User: The target is a DUF721 domain-containing protein from Bacteria candidate phyla.

Target sequence: MNEPVHISLILKKVMEQVEKKLVENSITEDINWEKIVGEDLAKGSKVVGKKGKKLIVKVADTCYMFELNRMKNIIIDKVNLKSKIQISDIKIIVSLEEF

Starting nanobody, numbered sequentially along the chain: QVQLVESGGGLVQPGGSLRLSCAASGSIFRILLRGWYRQAPGKQRELVAHISSRGPTFYADSVKGRFTISRDNAKNTVYLQMNSLKPEDTAVYYCNELRAEEISPGVYDGFVGESWGQGTQVTVSS

Structure prediction before any mutation:
């Protein structure tokens, strides 16, 4: 017989979280972020995913957001040259929680 | 509306020091990036240094080790300490503020506005 709806919803959410983590790990393996943006910027930024052709980057502070925006085209070119994925844009999100 | 007032510019000999101040009024945002830019005659305005409302700083390569940006929250003022000044540092120095808007608790996804001061002249000459 089928599981109760409550347990099925819980399992679905767990599977969604596992799938999300696998996608994040795959993108991290494809992109050597520190080599692309340098050690100083990598201390306050990390790639957390990709949506379509948009790379999603979380940063610790507005200084990092500003610097990555200024370098955006350079970063896009480096990712496209040095990795298996292709992107056309970078979405940068400041999160006040620590890394 | 934010108003920024720069002060502390002047004429100084090479190797000298100046301290610029930027007092802000009317700022209501908690997450800000304040900075100093400069523009020499015939050149484009360039970033000198930034300081975020949370403390982290950034410096242009041409001023690293010579300039220090700092802030005094009680006075709502940002400073630029300029040491070992060179003729190449001659420019009008502008203070600015970039403001970020919260899209969800603790998350910001861009700058939504900016304010500029009117500038203060720094001249480094014998």
């Amino acid at each position: 017989m089928n599981e109760p709806v409550h347990i099925s919803l819980i399992l679905k959410k767990v599977m969604e979280q596992v799938e999300k983590k696998l996608v994040e790990n795959s993108i991290t393996e494809d992109i050597n972020w520190e080599k692309i943006v340098g050690e100083d910027l990598a201390k306050g930024s990390k790639v957390v995913g990709k949506k379509g052709k948009k790379l999603i980057v979380k940063v610790a502070d507005t200084c990092y957001m500003f610097e990555l925006n200024r370098m955006k085209n350079i970063i896009i070119d480096k990712v496209n040259l040095k990795s298996k994925i292709q992107i056309s844009d970078i979405k940068i999100i400041v999160s006040l929680e620590e890394f | 509306q934010v108003q920024l007032v720069e002060s502390g510019g002047g004429l100084v000999q090479p190797g000298g020091s100046l301290r610029l101040s930027c007092a802000a009024s009317g700022s209501i945002f908690r997450i800000l990036l304040r900075g100093w830019y400069r523009q020499a005659p015939g050149k484009q305005r360039e970033l000198v240094a930034h300081i975020s409302s949370r403390g982290p700083t950034f410096y242009a390569d041409s001023v690293k080790g010579r300039f220090t940006i700092s802030r005094d929250n009680a006075k709502n003022t940002v400073y630029l300490q300029m040491n070992s000044l060179k003729p190449e540092d001659t420019a009008v120095y502008y203070c600015n503020e970039l403001r970020a808007e919260e899209i969800s608790p603790g998350v910001y996804d861009g700058f939504v506005g900016e304010s500029w001061g009117q500038g203060t002249q720094v001249t480094v000459s014998s």

All structures and binding effects here are computed rather than measured.

The binder's L33, in CDR1, rests against target T62, C63 and F66. Is L33S predicted to retain, exceed or fall short of the starting design's binding?

Reply: It falls short. No reliable pose emerges, probably because serine is too small to cover that helical patch. The starting nanobody remains the working design.

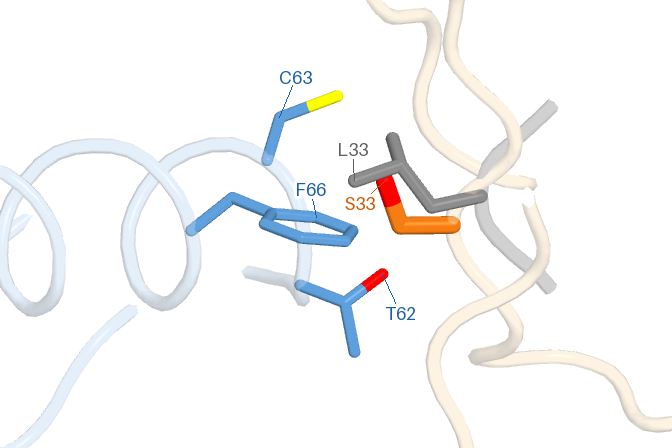
L33S beside target T62, C63 and F66, with the old side chain gray, the new one orange and the target blue. In every panel, a dashed line is a polar contact in that particular model; the text counts only contacts that most of the models share.

User: Binder T57 grazes target C63, and binder V107 grazes target I93 and V94. In which direction do T57I and V107P push predicted binding?

Reply: Downward, with no dependable pose. Proline may distort the CDR3 stretch that pairs with the target's strand, though T57I could also be responsible.

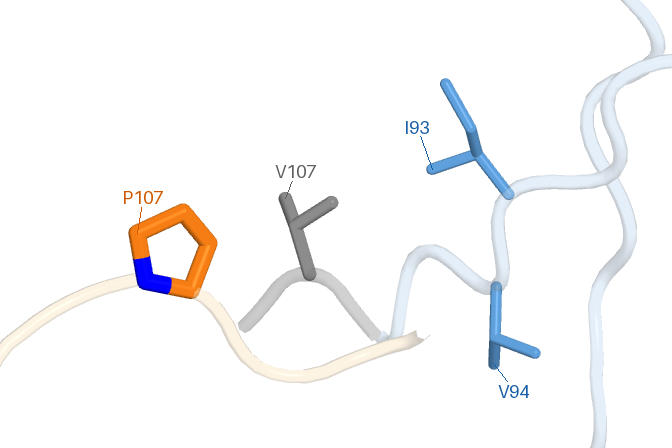
V107P overlaid on the earlier pose, near target I93 and V94.

User: Returning to binder L33, on target T62, C63 and F66, should L33E be considered a gain-of-binding substitution?

Reply: Yes, it gains predicted binding and gives the new working design. Glutamate keeps those contacts and adds hydrogen bonds to target T62 and the C63 backbone, which seem to outweigh the like charge of nearby D61. Binder I31 also reaches target T62, and binder L47 reaches target F66 and R70.

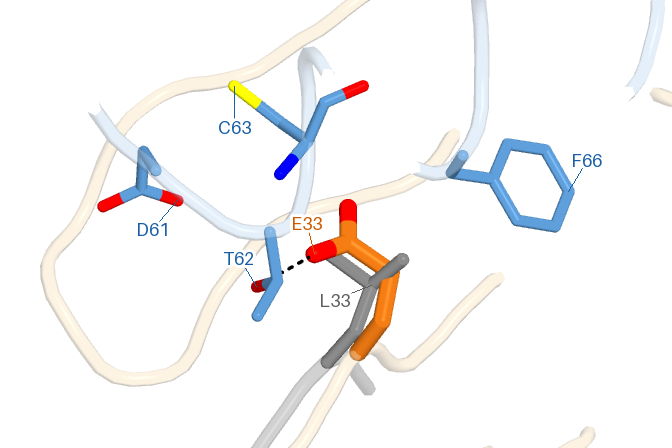
L33E with target D61, T62, C63 and F66.

User: Binder R54, in CDR2, lies against target D61 and L96 and forms a salt bridge with D61. Would R54L be a predicted gain or loss?

Reply: A large loss, leaving no credible pose. Leucine is shorter and uncharged, so it probably cannot complement the acidic D61.

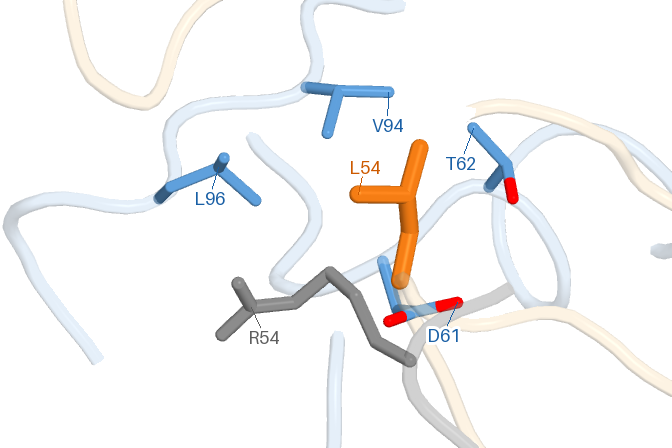
R54L overlaid on the earlier pose, near target D61, T62, V94 and L96.

User: In CDR3, binder Y108 makes a backbone hydrogen bond with target V94 and covers V94 and L96. Binder D109 forms a salt bridge with target K91 and touches I93. With Y108R and D109V, is modelled binding better, worse or the same?

Reply: Worse. Both new residues only skim the target's strand, and the pose shifts. Binder E33 loses its bond to target C63, while the binder's own D61 pairs with target R70. Weakened strand contact is a likely cause, but the two substitutions cannot be separated.

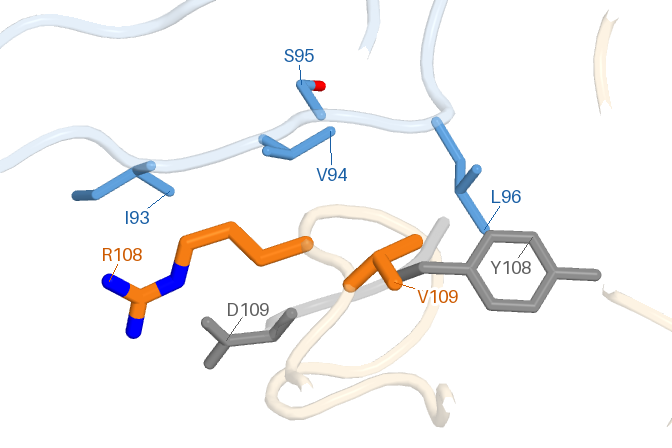
Y108R and D109V near target I93, V94, S95 and L96, with the old binder overlaid on the new pose.

User: Binder I31 touches target T62, Y108 lies on target V94 and L96, and F111 sits on target T62, M65 and F66. Does a design with I31M, Y108F and F111W retain, exceed or fall short of the working design's predicted binding?

Reply: It exceeds it, and all three are carried forward. M31 additionally reaches target L96, while F108 and W111 keep their predecessors' contacts. Fuller coverage of hydrophobic surface may explain the gain, though no single substitution can be credited.

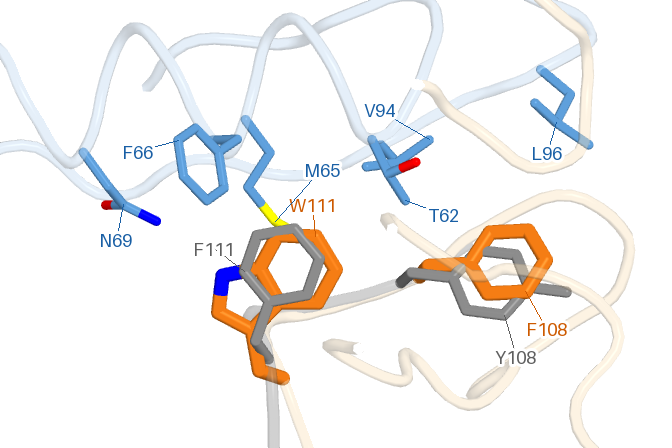
F111W and Y108F with target T62, M65, F66, N69, V94 and L96.

User: Binder E101, in CDR3, has no lasting contact with the target. Which way does E101R push predicted binding?

Reply: Upward, so it joins the working design. Arginine sits near the like charge of target K91, and binder P56 regains a contact with target D61. These contacts do not readily explain the gain.

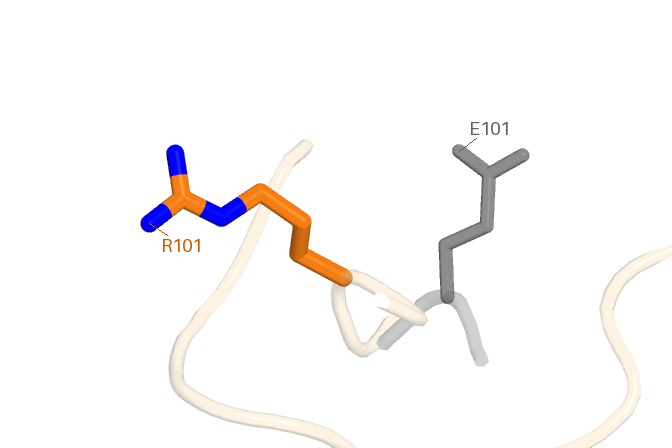
E101R, with no target residue close enough to be drawn.

User: Binder E33 hydrogen-bonds to target T62 and C63, F58 lies across target L41, C63, Y64 and E67, and D109 pairs with target K91. Do E33R, F58G and D109T make a gain-of-binding design?

Reply: No, predicted binding drops sharply and the pose is uncertain. Losing both glutamate's hydrogen bonds and a broad aromatic contact could explain it, though each substitution's share is unknown.

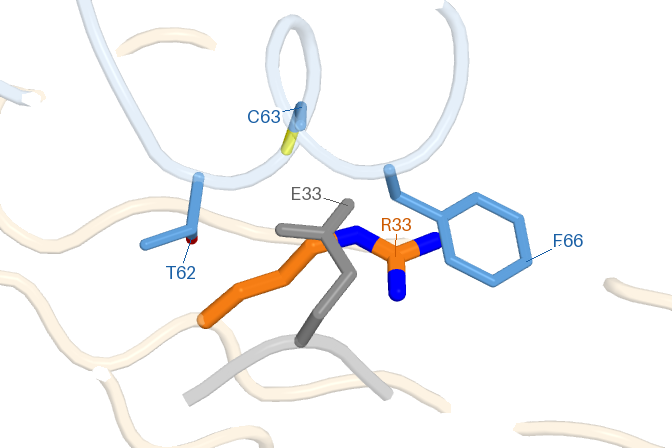
E33R with target T62, C63 and F66.

User: Binder E33 bonds to target T62 and C63, and binder L98 leans on target F66. Would E33L with L98E be a predicted gain or loss?

Reply: A loss. Both new residues still touch target F66, but the hydrogen bonds from position 33 disappear, and binder L47 leaves target R70. This fits the earlier advantage of glutamate over leucine at 33, although L98E may contribute.

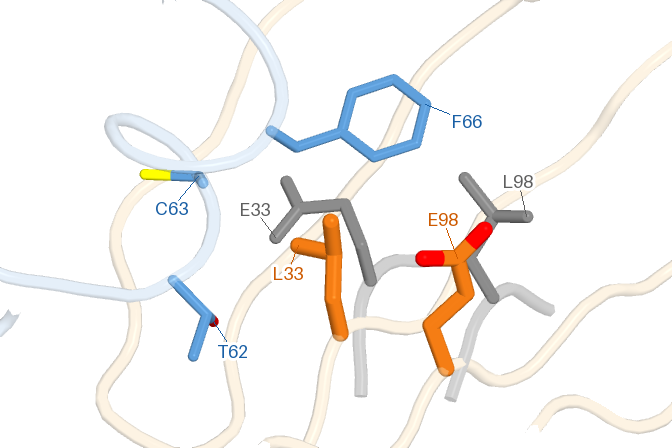
E33L and L98E with target T62, C63 and F66.

User: Binder R54 touches target D61 and L96 and bonds to the A60 backbone. Binder G106 and F108 pair through their backbones with target L96 and V94, respectively. Is a design with R54H, G106S and F108T predicted to be better, worse or the same?

Reply: Far worse, with no trustworthy pose. All three sit around target L96, and the smaller side chains at 54 and 108 may leave it uncovered. Serine's effect cannot be singled out.

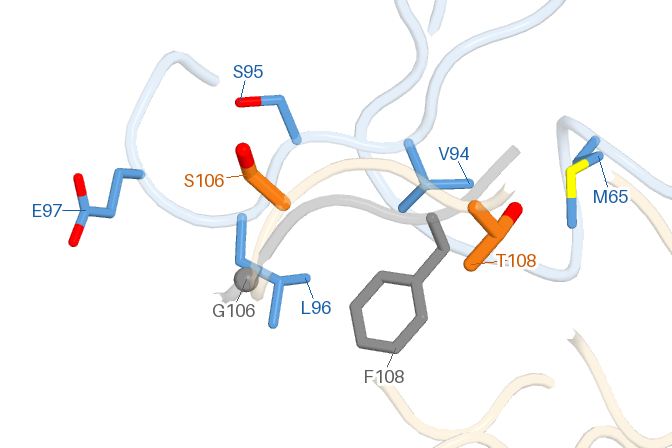
F108T and G106S overlaid on the earlier pose, near target M65, V94, S95, L96 and E97.

User: Binder L98 contacts target F66. Does L98K alone retain, exceed or fall short of the working design's computed binding?

Reply: It roughly retains it, and the working design keeps leucine. Lysine also lies against F66, so its hydrocarbon stem can probably stand in.

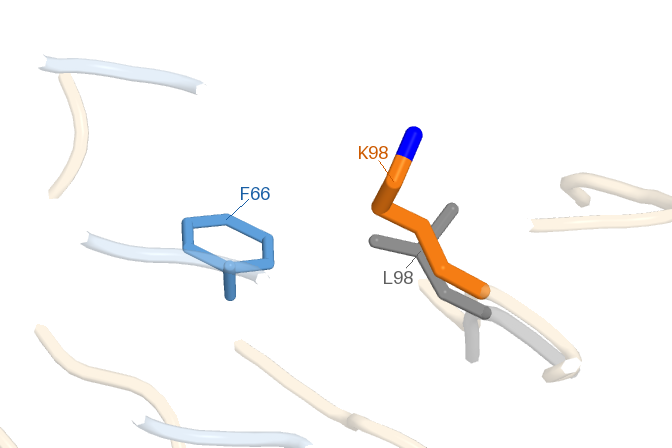
L98K with target F66.

User: Binder S52 hydrogen-bonds to target D61. In which direction does S52Y move predicted binding?

Reply: Steeply downward, and no convincing pose remains. Tyrosine's ring probably crowds the site and carries the hydroxyl too far out to keep that bond.

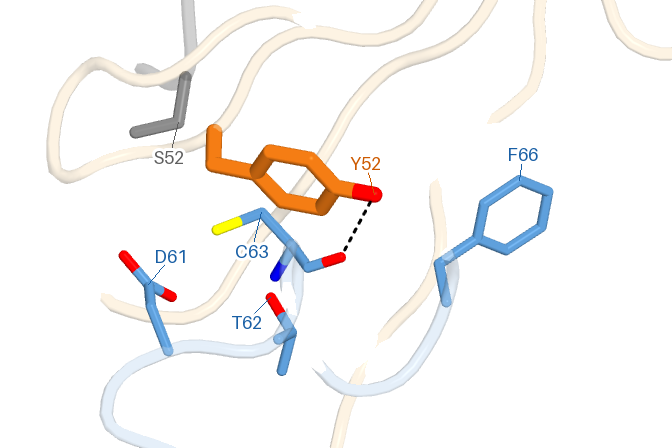
S52Y with target D61, T62, C63 and F66.

User: Binder F108 covers target V94 and L96, with a backbone bond to V94. Should F108G count as a gain-of-binding substitution?

Reply: No, it loses much predicted binding and has no settled pose. Glycine could still form the backbone bond, so the ring's packing, or the stiffness a side chain lends the strand, seems essential.

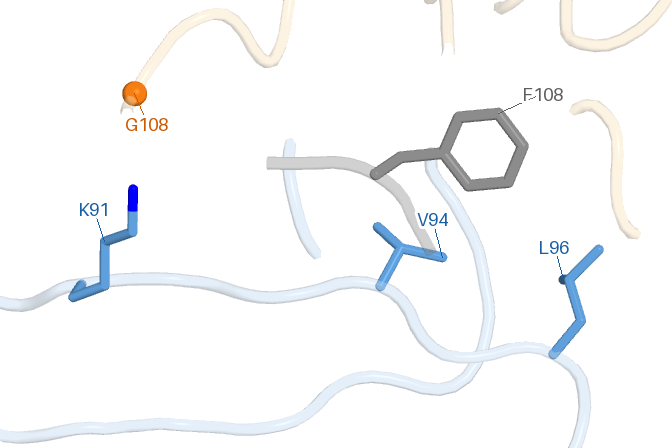
F108G overlaid on the earlier pose, near target K91, V94 and L96.

User: Binder G110 only brushes target M65. Would G110Q be a predicted gain or loss?

Reply: Neither one, so glycine stays. Glutamine also just brushes M65, suggesting room for a side chain but little for it to grip.

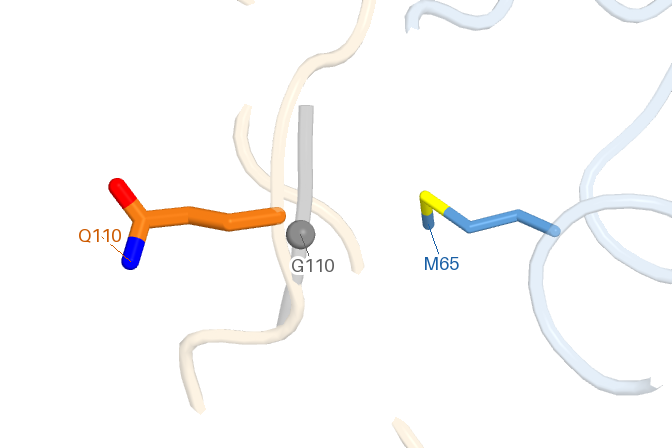
G110Q with target M65.

User: Binder H50 rests on target C63, F66 and E67 and hydrogen-bonds to E67. Binder F58 spans target L41, C63, Y64 and E67. Do H50N and F58N leave modelled binding better, worse or the same?

Reply: Much worse, without a reliable pose. Two small amides probably cannot cover the helix as the rings do, though either substitution could dominate.

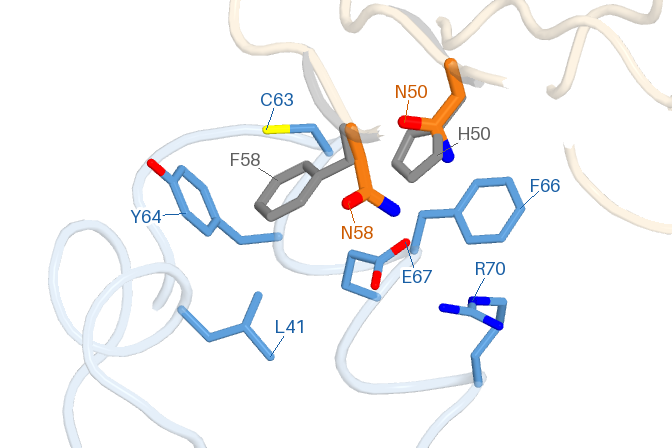
F58N and H50N overlaid on the earlier pose, near target L41, C63, Y64, F66, E67 and R70.

User: Binder L32 grazes target T62, and binder D109 forms a salt bridge with target K91. With L32N and D109Y, does predicted binding match, exceed or fall short of the working design's?

Reply: It exceeds it, and both enter the working design. N32 still only grazes T62, while Y109 gives up the salt bridge and settles on target L11. Binder R101 also no longer sits close to target K91. The new hydrophobic contact and reduced repulsion may help, but neither substitution appears alone.

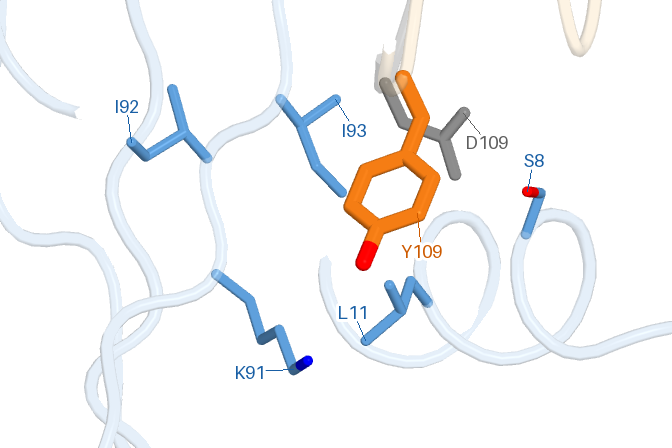
D109Y near target S8, L11, K91, I92 and I93, with the old binder overlaid on the new pose.

User: Binder I103 touches target S8. Which way does I103L push predicted binding?

Reply: Nowhere; it stays about level, and isoleucine is kept. Leucine makes the same contact, so the branching seems to matter little.

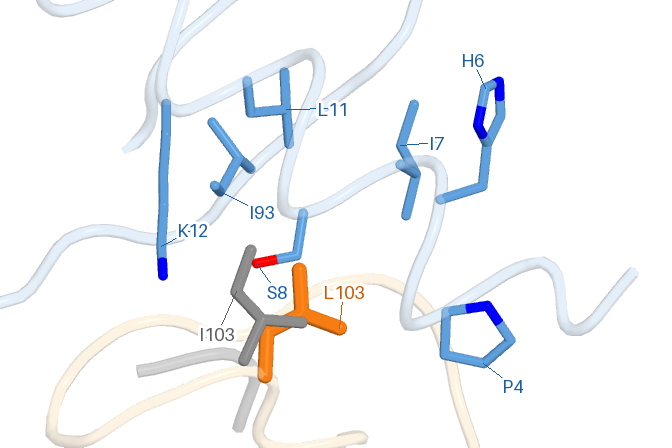
I103L with target P4, H6, I7, S8, L11, K12 and I93.

User: Binder M31 lies against target T62 and L96, and binder I103 against target S8. Do M31Y and I103V make a gain-of-binding design?

Reply: No, predicted binding falls heavily, with no clear pose. A rigid ring may not fit where flexible methionine does, though the shorter valine could also matter.

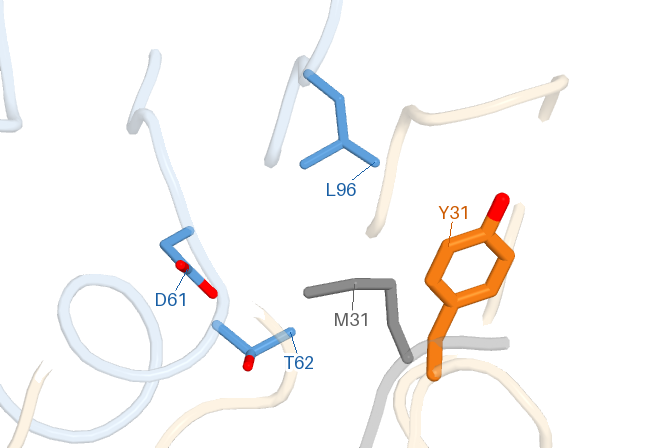
M31Y overlaid on the earlier pose, near target D61, T62 and L96.

User: Binder R54 touches target D61 and L96, L98 touches target F66, and Y109 touches target L11. Would R54Y, L98I and Y109L together be a predicted gain or loss?

Reply: A large loss. Y54 keeps only L96, L109 leaves L11, and binder F58 loses target L41 and Y64. I98 adds target M65 and N69, and binder G110 gains a backbone bond to target I92, but these apparently do not compensate. Every design lacking R54 fares badly, so its replacement is a plausible cause.

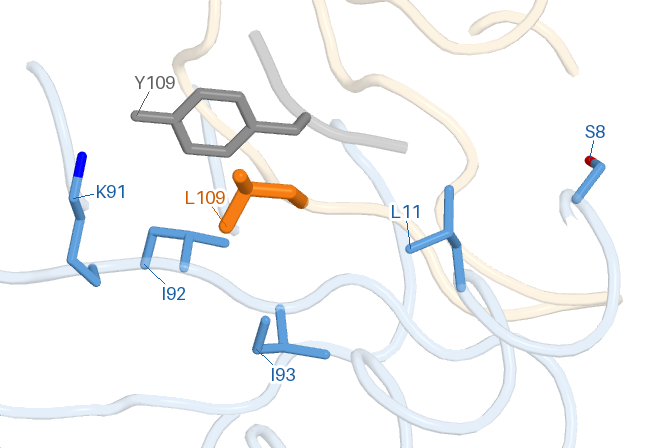
Y109L with target S8, L11, K91, I92 and I93.

User: Which design is best overall?

Reply: The one carrying I31M, L32N, L33E, E101R, Y108F, D109Y and F111W. It is predicted to bind far better than the start, with a confidently modelled interface.

Its sequence is: QVQLVESGGGLVQPGGSLRLSCAASGSIFRMNERGWYRQAPGKQRELVAHISSRGPTFYADSVKGRFTISRDNAKNTVYLQMNSLKPEDTAVYYCNELRAREISPGVFYGWVGESWGQGTQVTVSS

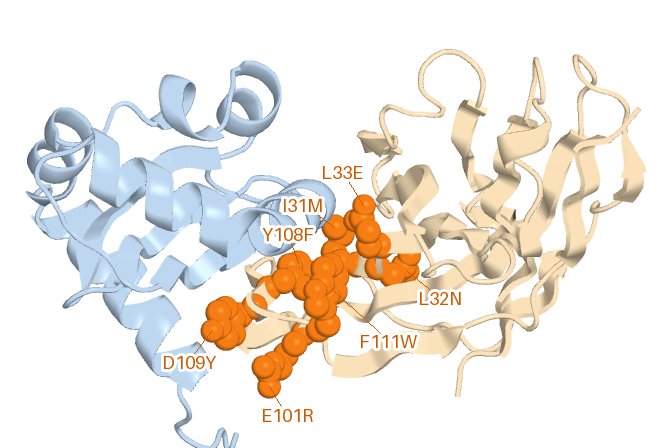
The final complex, with the target pale blue, the binder pale orange and side chains that differ from the start as orange spheres.

User: What does this target want from a binder?

Reply: The predictions favor gripping the target's T62 to R70 helix and its neighboring strand together. On the helix, they favor binder E33 for hydrogen bonding, with rings at binder positions 50, 58 and 111 for packing. Beside target D61, they favor the small hydroxyl of binder S52 and the long, positive R54.

Along the strand, they favor backbone pairing through binder G106 and an aromatic residue at 108 covering target V94 and L96. Binder M31 on target L96 and Y109 on target L11 belong to favorable combinations, while R101 helps for unclear reasons. Binder positions 98, 103 and 110 tolerate lysine, leucine and glutamine, respectively, without predicted benefit.

The predictions argue against serine at 33, bulk at 52, replacing R54 and removing the ring at 108. Less certainly, they also disfavor stripping the rings at 50 and 58, tyrosine at 31 and proline at 107.